Designing a minibinder against a DUF6876 protein

The target is a DUF6876 domain-containing protein from Acetobacteraceae.

Target sequence: MRSVLRHSGLLLTDGAHYLAANGAAWLIDVLASVQYLPAMRAEERQFWTLQVDLEKHAAVVVCTDGDKTGEGEIELYRQEIPYTDFPLNEAKLFAFREPGMGRVVLLPSEY

Starting binder sequence: MKKAELLKAVEELKALVPNQPPALISAVKVMTAPVNLVKDDDEVDEDDALEGWGALFRSFGLNAEIYVAIAKEAVRQVQQ

All structures and effects on binding described here are computed predictions, not laboratory measurements.

The first design carries L56I, in helix 3 of the binder, and is predicted to bind far more weakly than the start. Both side chains rest against target S33, but with isoleucine, binder R58 loses its salt bridge to target D29 and binder W53 stops packing against target Y36. New contacts from binder D48 and E51 evidently do not compensate. Moving a single methyl group may thus unsettle neighbouring interactions. The starting design remains the incumbent, the best so far and the one on which the next design is built.

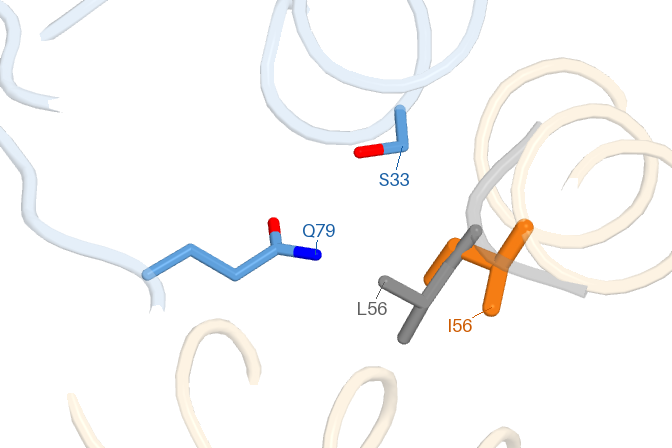
L56I beside target S33 and Q79, with the old side chain in gray, the new one in orange and target residues in blue. In every panel, a dashed line is a polar contact in that particular model; the discussion ignores those that don't recur across predictions.

R58Y, on the same helix, is predicted to impair binding severely. The arginine forms a hydrogen bond with target S8 and a salt bridge with target D29, whereas tyrosine only grazes D29. Binder S59 and F60 also lose their contacts with target Q79. From this design alone, we cannot tell whether the cost lies in removing the charge or in accommodating a rigid ring.

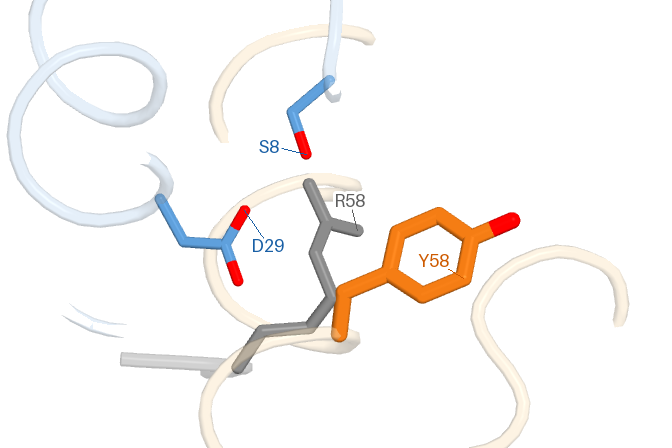
R58Y with target S8 and D29.

The next design combines D42W and S59Y, and predicted affinity decreases sharply. In the incumbent, binder D42 lies in a loop against target P38, while S59 in helix 3 fits against target D29 and V30 and hydrogen bonds to Q79. The mutant cannot be placed reliably on the target, so its contacts are unknown. Tyrosine plausibly overfills the space that serine occupies, but either mutation could be responsible.

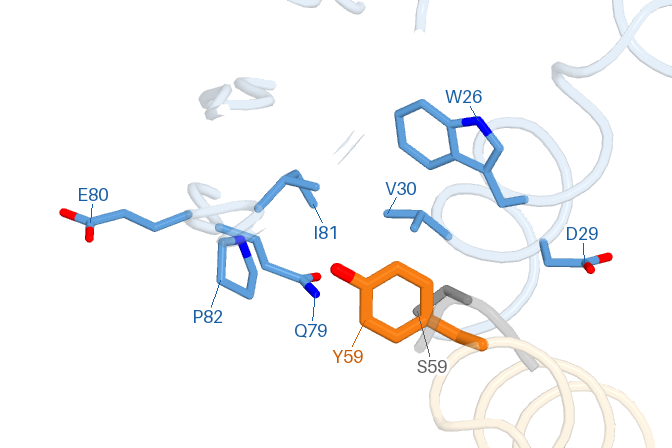
S59Y among target residues including W26, D29, V30 and Q79.

With L56F, predicted affinity is about the same as the incumbent's. The phenylalanine leaves target S33 and leans on target Q79. Binder S26 and L37 pick up contacts, while binder V30 loses target Q79 and binder W53 loses its hydrogen bond to target Y36. Gains and losses appear to balance, and the incumbent stays. Notice that a larger side chain is tolerated where an isomer of leucine is not.

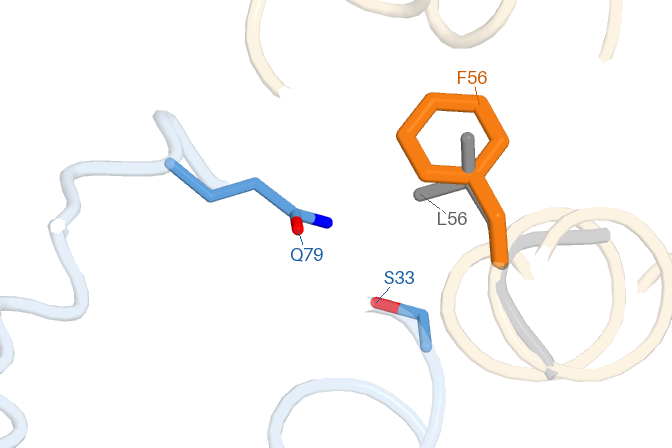
L56F with target S33 and Q79.

E51L, in helix 3, is predicted to improve binding. Glutamate and leucine alike only brush target G9, and the added contact is elsewhere, between binder D48 and target Y36. That contact also appears with L56I and R58Y, so it is not a sufficient explanation. Leucine favors helices, and removing a charge from this acidic stretch of the binder may ease internal repulsion. This design becomes the incumbent, and L51 is carried forward.

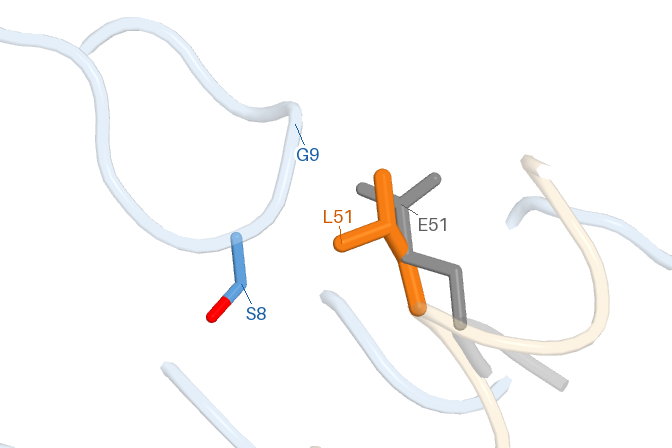
E51L near target S8 and G9.

A design with both L6I and E43R is predicted to bind much more weakly than the new incumbent. Binder position 6, in helix 1, gives up a marginal contact with target Y36, and binder D48 no longer packs against that ring. Loop position 43 has no lasting contact with the target before or after. These modest changes hardly explain so large a loss, and the two mutations cannot be judged separately.

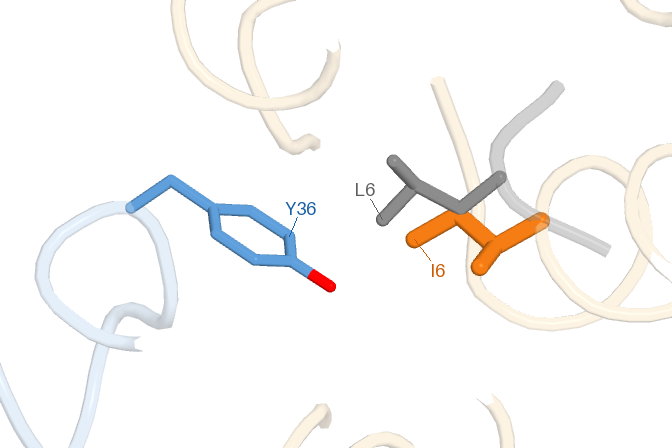
L6I with target Y36.

E43F, made alone, causes a large decrease in predicted affinity. Where glutamate makes no stable contact, phenylalanine just reaches target P38, and the binder shifts on the target. Binder V30 moves from target Q79 to target D29 and V30, and binder W53 loses its hydrogen bond to target Y36. Both designs that replace E43 fare poorly, which suggests that an acidic residue here helps to set the loop's shape or its charge, even without touching the target.

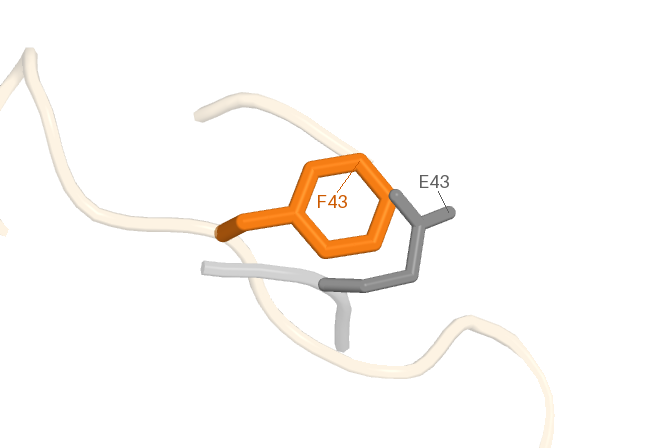
E43F, with no target residue near enough to be drawn.

Next door in the loop, D42Y is predicted to impair binding greatly. Tyrosine lies against target P38 just as aspartate does, although binder D48 loses its packing with target Y36. The contacts leave much of the effect unexplained. Aspartate often stabilizes turns, and its charge may suit a surface that includes target R41. Either reading also fits the earlier design containing D42W.

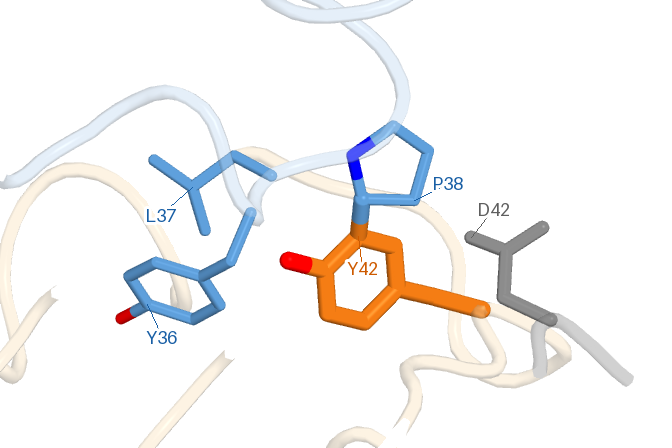
D42Y beside target Y36, L37 and P38.

R58M leaves predicted affinity essentially unchanged. Methionine still lies along target D29, but it can form neither the salt bridge nor the hydrogen bond to target S8. Meanwhile binder P34 gains contact with target V34, and binder L37 with target Y77. The arginine's polar interactions therefore look replaceable, perhaps because an exposed ion pair competes with water. The incumbent keeps R58.

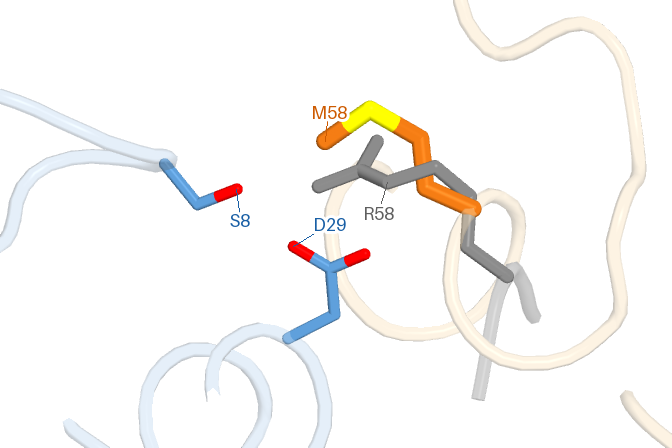
R58M with target S8 and D29.

In helix 2, V30Q gives a design that is predicted to bind more tightly. The binder's valine packs against target Y77 and Q79. Glutamine keeps the contact with Q79 and adds a hydrogen bond to Y77. Both target side chains have polar ends, so a longer residue tipped with an amide plausibly matches them better than a small hydrocarbon does. Q30 joins L51 in the new incumbent.

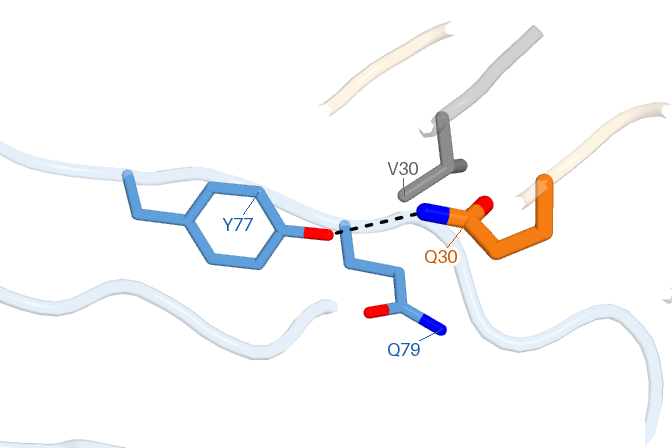
V30Q with target Y77 and Q79.

The R58S design is predicted to bind about as tightly as this incumbent, which it does not replace. Serine scarcely reaches target D29, the salt bridge and the hydrogen bond to target S8 are gone, and nothing is gained elsewhere. Since both methionine and serine are tolerated, the R58Y result is more likely due to the aromatic ring than to the missing charge.

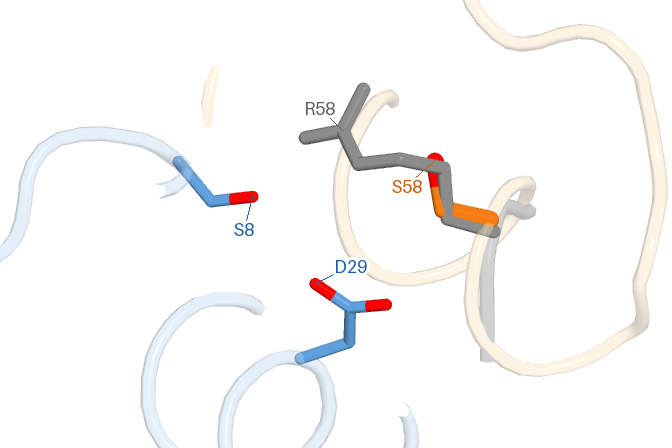
R58S with target S8 and D29.

When V35K and R58L are made together, predicted affinity decreases steeply. In the incumbent, V35 of helix 2 lightly touches target Y36, and R58 engages target S8 and D29. The mutant has no dependable modelled position to compare with this. Losing arginine is unlikely to be the whole cause, given R58M and R58S. A lysine charge near target Y36 or a poorly fitting leucine could each contribute.

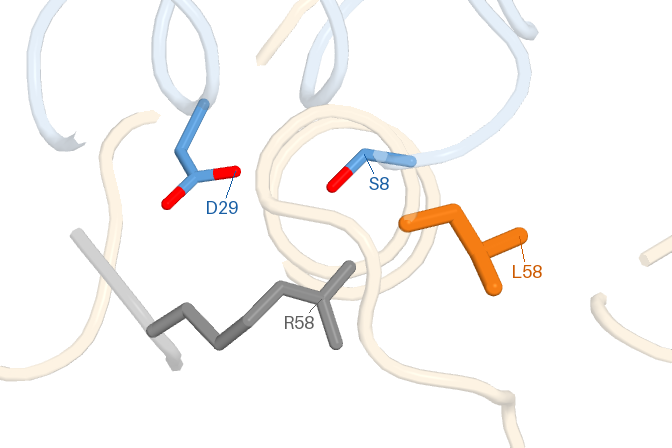
R58L near target S8 and D29, with the variant superimposed on the incumbent's pose.

W53L, in helix 3, is predicted to weaken binding drastically. Tryptophan lies against the ring of target Y36, whereas leucine keeps no consistent contact with the target. No other contact changes, so the inference is fairly direct: this position needs the reach and broad face of the indole, and being hydrophobic is not enough.

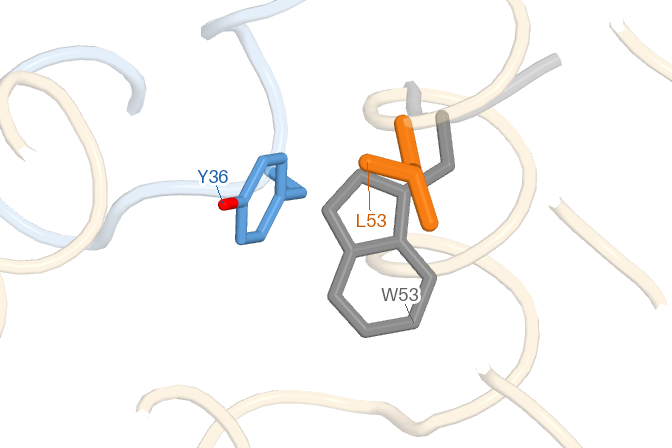
W53L with target Y36.

L56T makes no appreciable difference to predicted affinity, and the incumbent stands. In this background the binder's leucine only skims target S33, and threonine does the same. Threonine branches at the beta carbon as isoleucine does, so branching alone cannot account for L56I. That mutation was made in a different background, and no simple rule of size or polarity covers all three replacements.

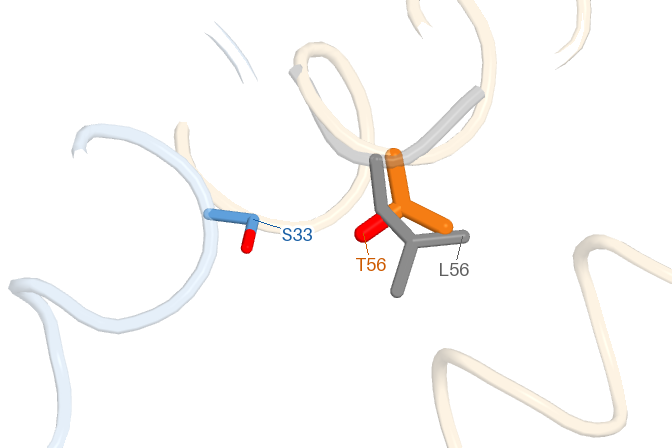
L56T with target S33.

The pair L37F and D48P is predicted to impair binding severely. In the incumbent, binder L37 in helix 2 rests on target Y77, and binder D48 in helix 3 touches target Y36 and forms a salt bridge with target R41. The mutant's placement is too uncertain for its contacts to be read. Proline removes the charge and may distort the helix, while phenylalanine may crowd its neighbours, but neither effect is isolated here.

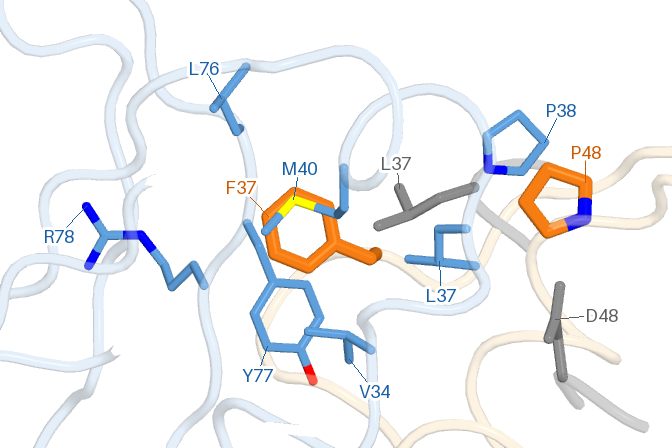
D48P and L37F, overlaid on the incumbent's pose, with target residues including L37, P38, L76 and Y77.

With P34N and I66Y, predicted affinity increases. Binder P34, in helix 2, packs against target V34, L37 and Y77. Asparagine concentrates on Y77, keeping that packing and adding a hydrogen bond. Replacing proline also restores a backbone NH, which may steady the helix. Position 66, in helix 4, has no persistent target contact with either side chain. The contacts point toward N34, but Y66 could act through the binder's fold, so the credit belongs to the pair. Both enter the incumbent.

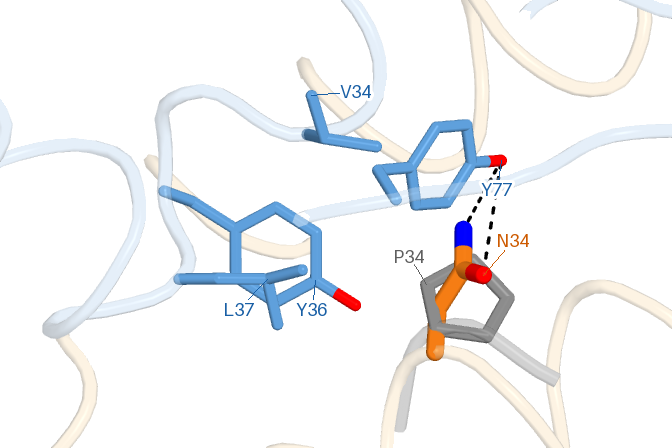
P34N with target V34, Y36, L37 and Y77.

Shortening a binder side chain with L37V is predicted neither to improve nor to impair binding noticeably. The leucine now makes only glancing contacts with target L37, L76 and Y77. Valine retains the light touch on target L37, and binder N34 gains packing against that same residue. Little seems to be lost by the trimming, and the incumbent keeps its leucine.

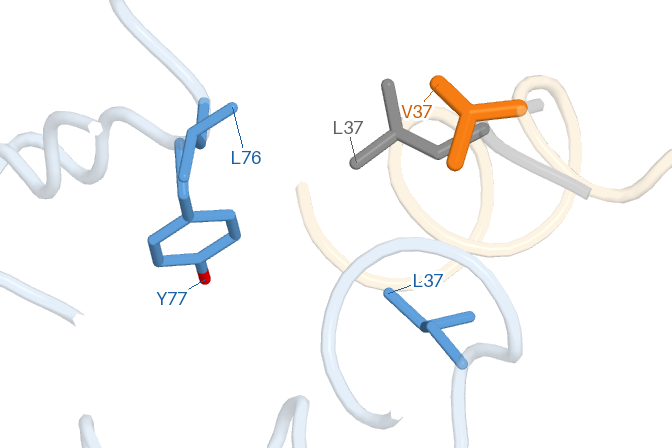
Binder mutation L37V with target L37, L76 and Y77.

The best design overall carries V30Q, P34N, E51L and I66Y. It is predicted to bind far more tightly than the start, and its interface is modelled with confidence.

Final binder sequence: MKKAELLKAVEELKALVPNQPPALISAVKQMTANVNLVKDDDEVDEDDALLGWGALFRSFGLNAEYYVAIAKEAVRQVQQ

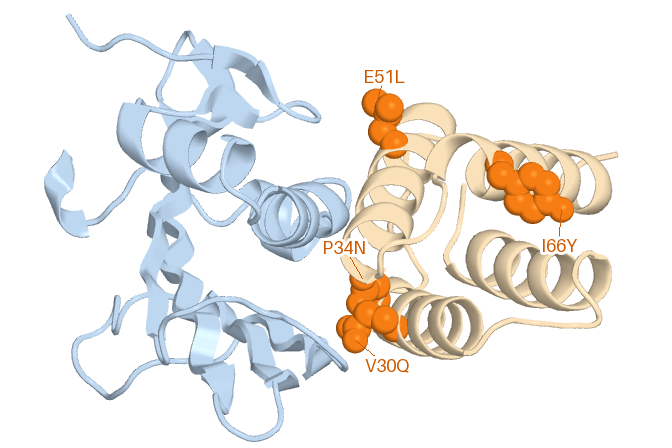
The final complex, with the target in pale blue, the binder in pale orange and the side chains that differ from the start as orange spheres.

Against this target, the predictions favor a binder whose helix 3 lies along the target helix bearing D29 to S33 and reaches target Y36. Binder W53 packs against that tyrosine and hydrogen bonds to it, with binder V44 and A49 alongside, and leucine is no substitute. The small binder residues A55 and S59 sit close against the target helix, binder F60 covers target Q79 and P82, and binder D48 pairs with target R41. The case for keeping these supporting residues rests mainly on their modelled contacts, since none is mutated alone.

On binder helix 2, the predictions favor amides that can hydrogen bond to target Y77: glutamine at 30, which in the final model also bonds to the backbone of target R78, and asparagine at 34, assessed only together with Y66. At the edge of the interface, they prefer leucine to glutamate at binder position 51, but favor keeping the acidic loop residues D42 and E43.

Some binder positions allow latitude, with little change in predicted affinity for valine at 37, phenylalanine or threonine at 56, and methionine or serine at 58. The predictions argue against isoleucine at 56, tyrosine at 58 and aromatic residues at 42 or 43. They also give reason for caution with a bulky residue at 59, proline at 48, phenylalanine at 37, lysine at 35, leucine at 58, arginine at 43 and isoleucine at 6, although each of these is disfavored only as part of a pair.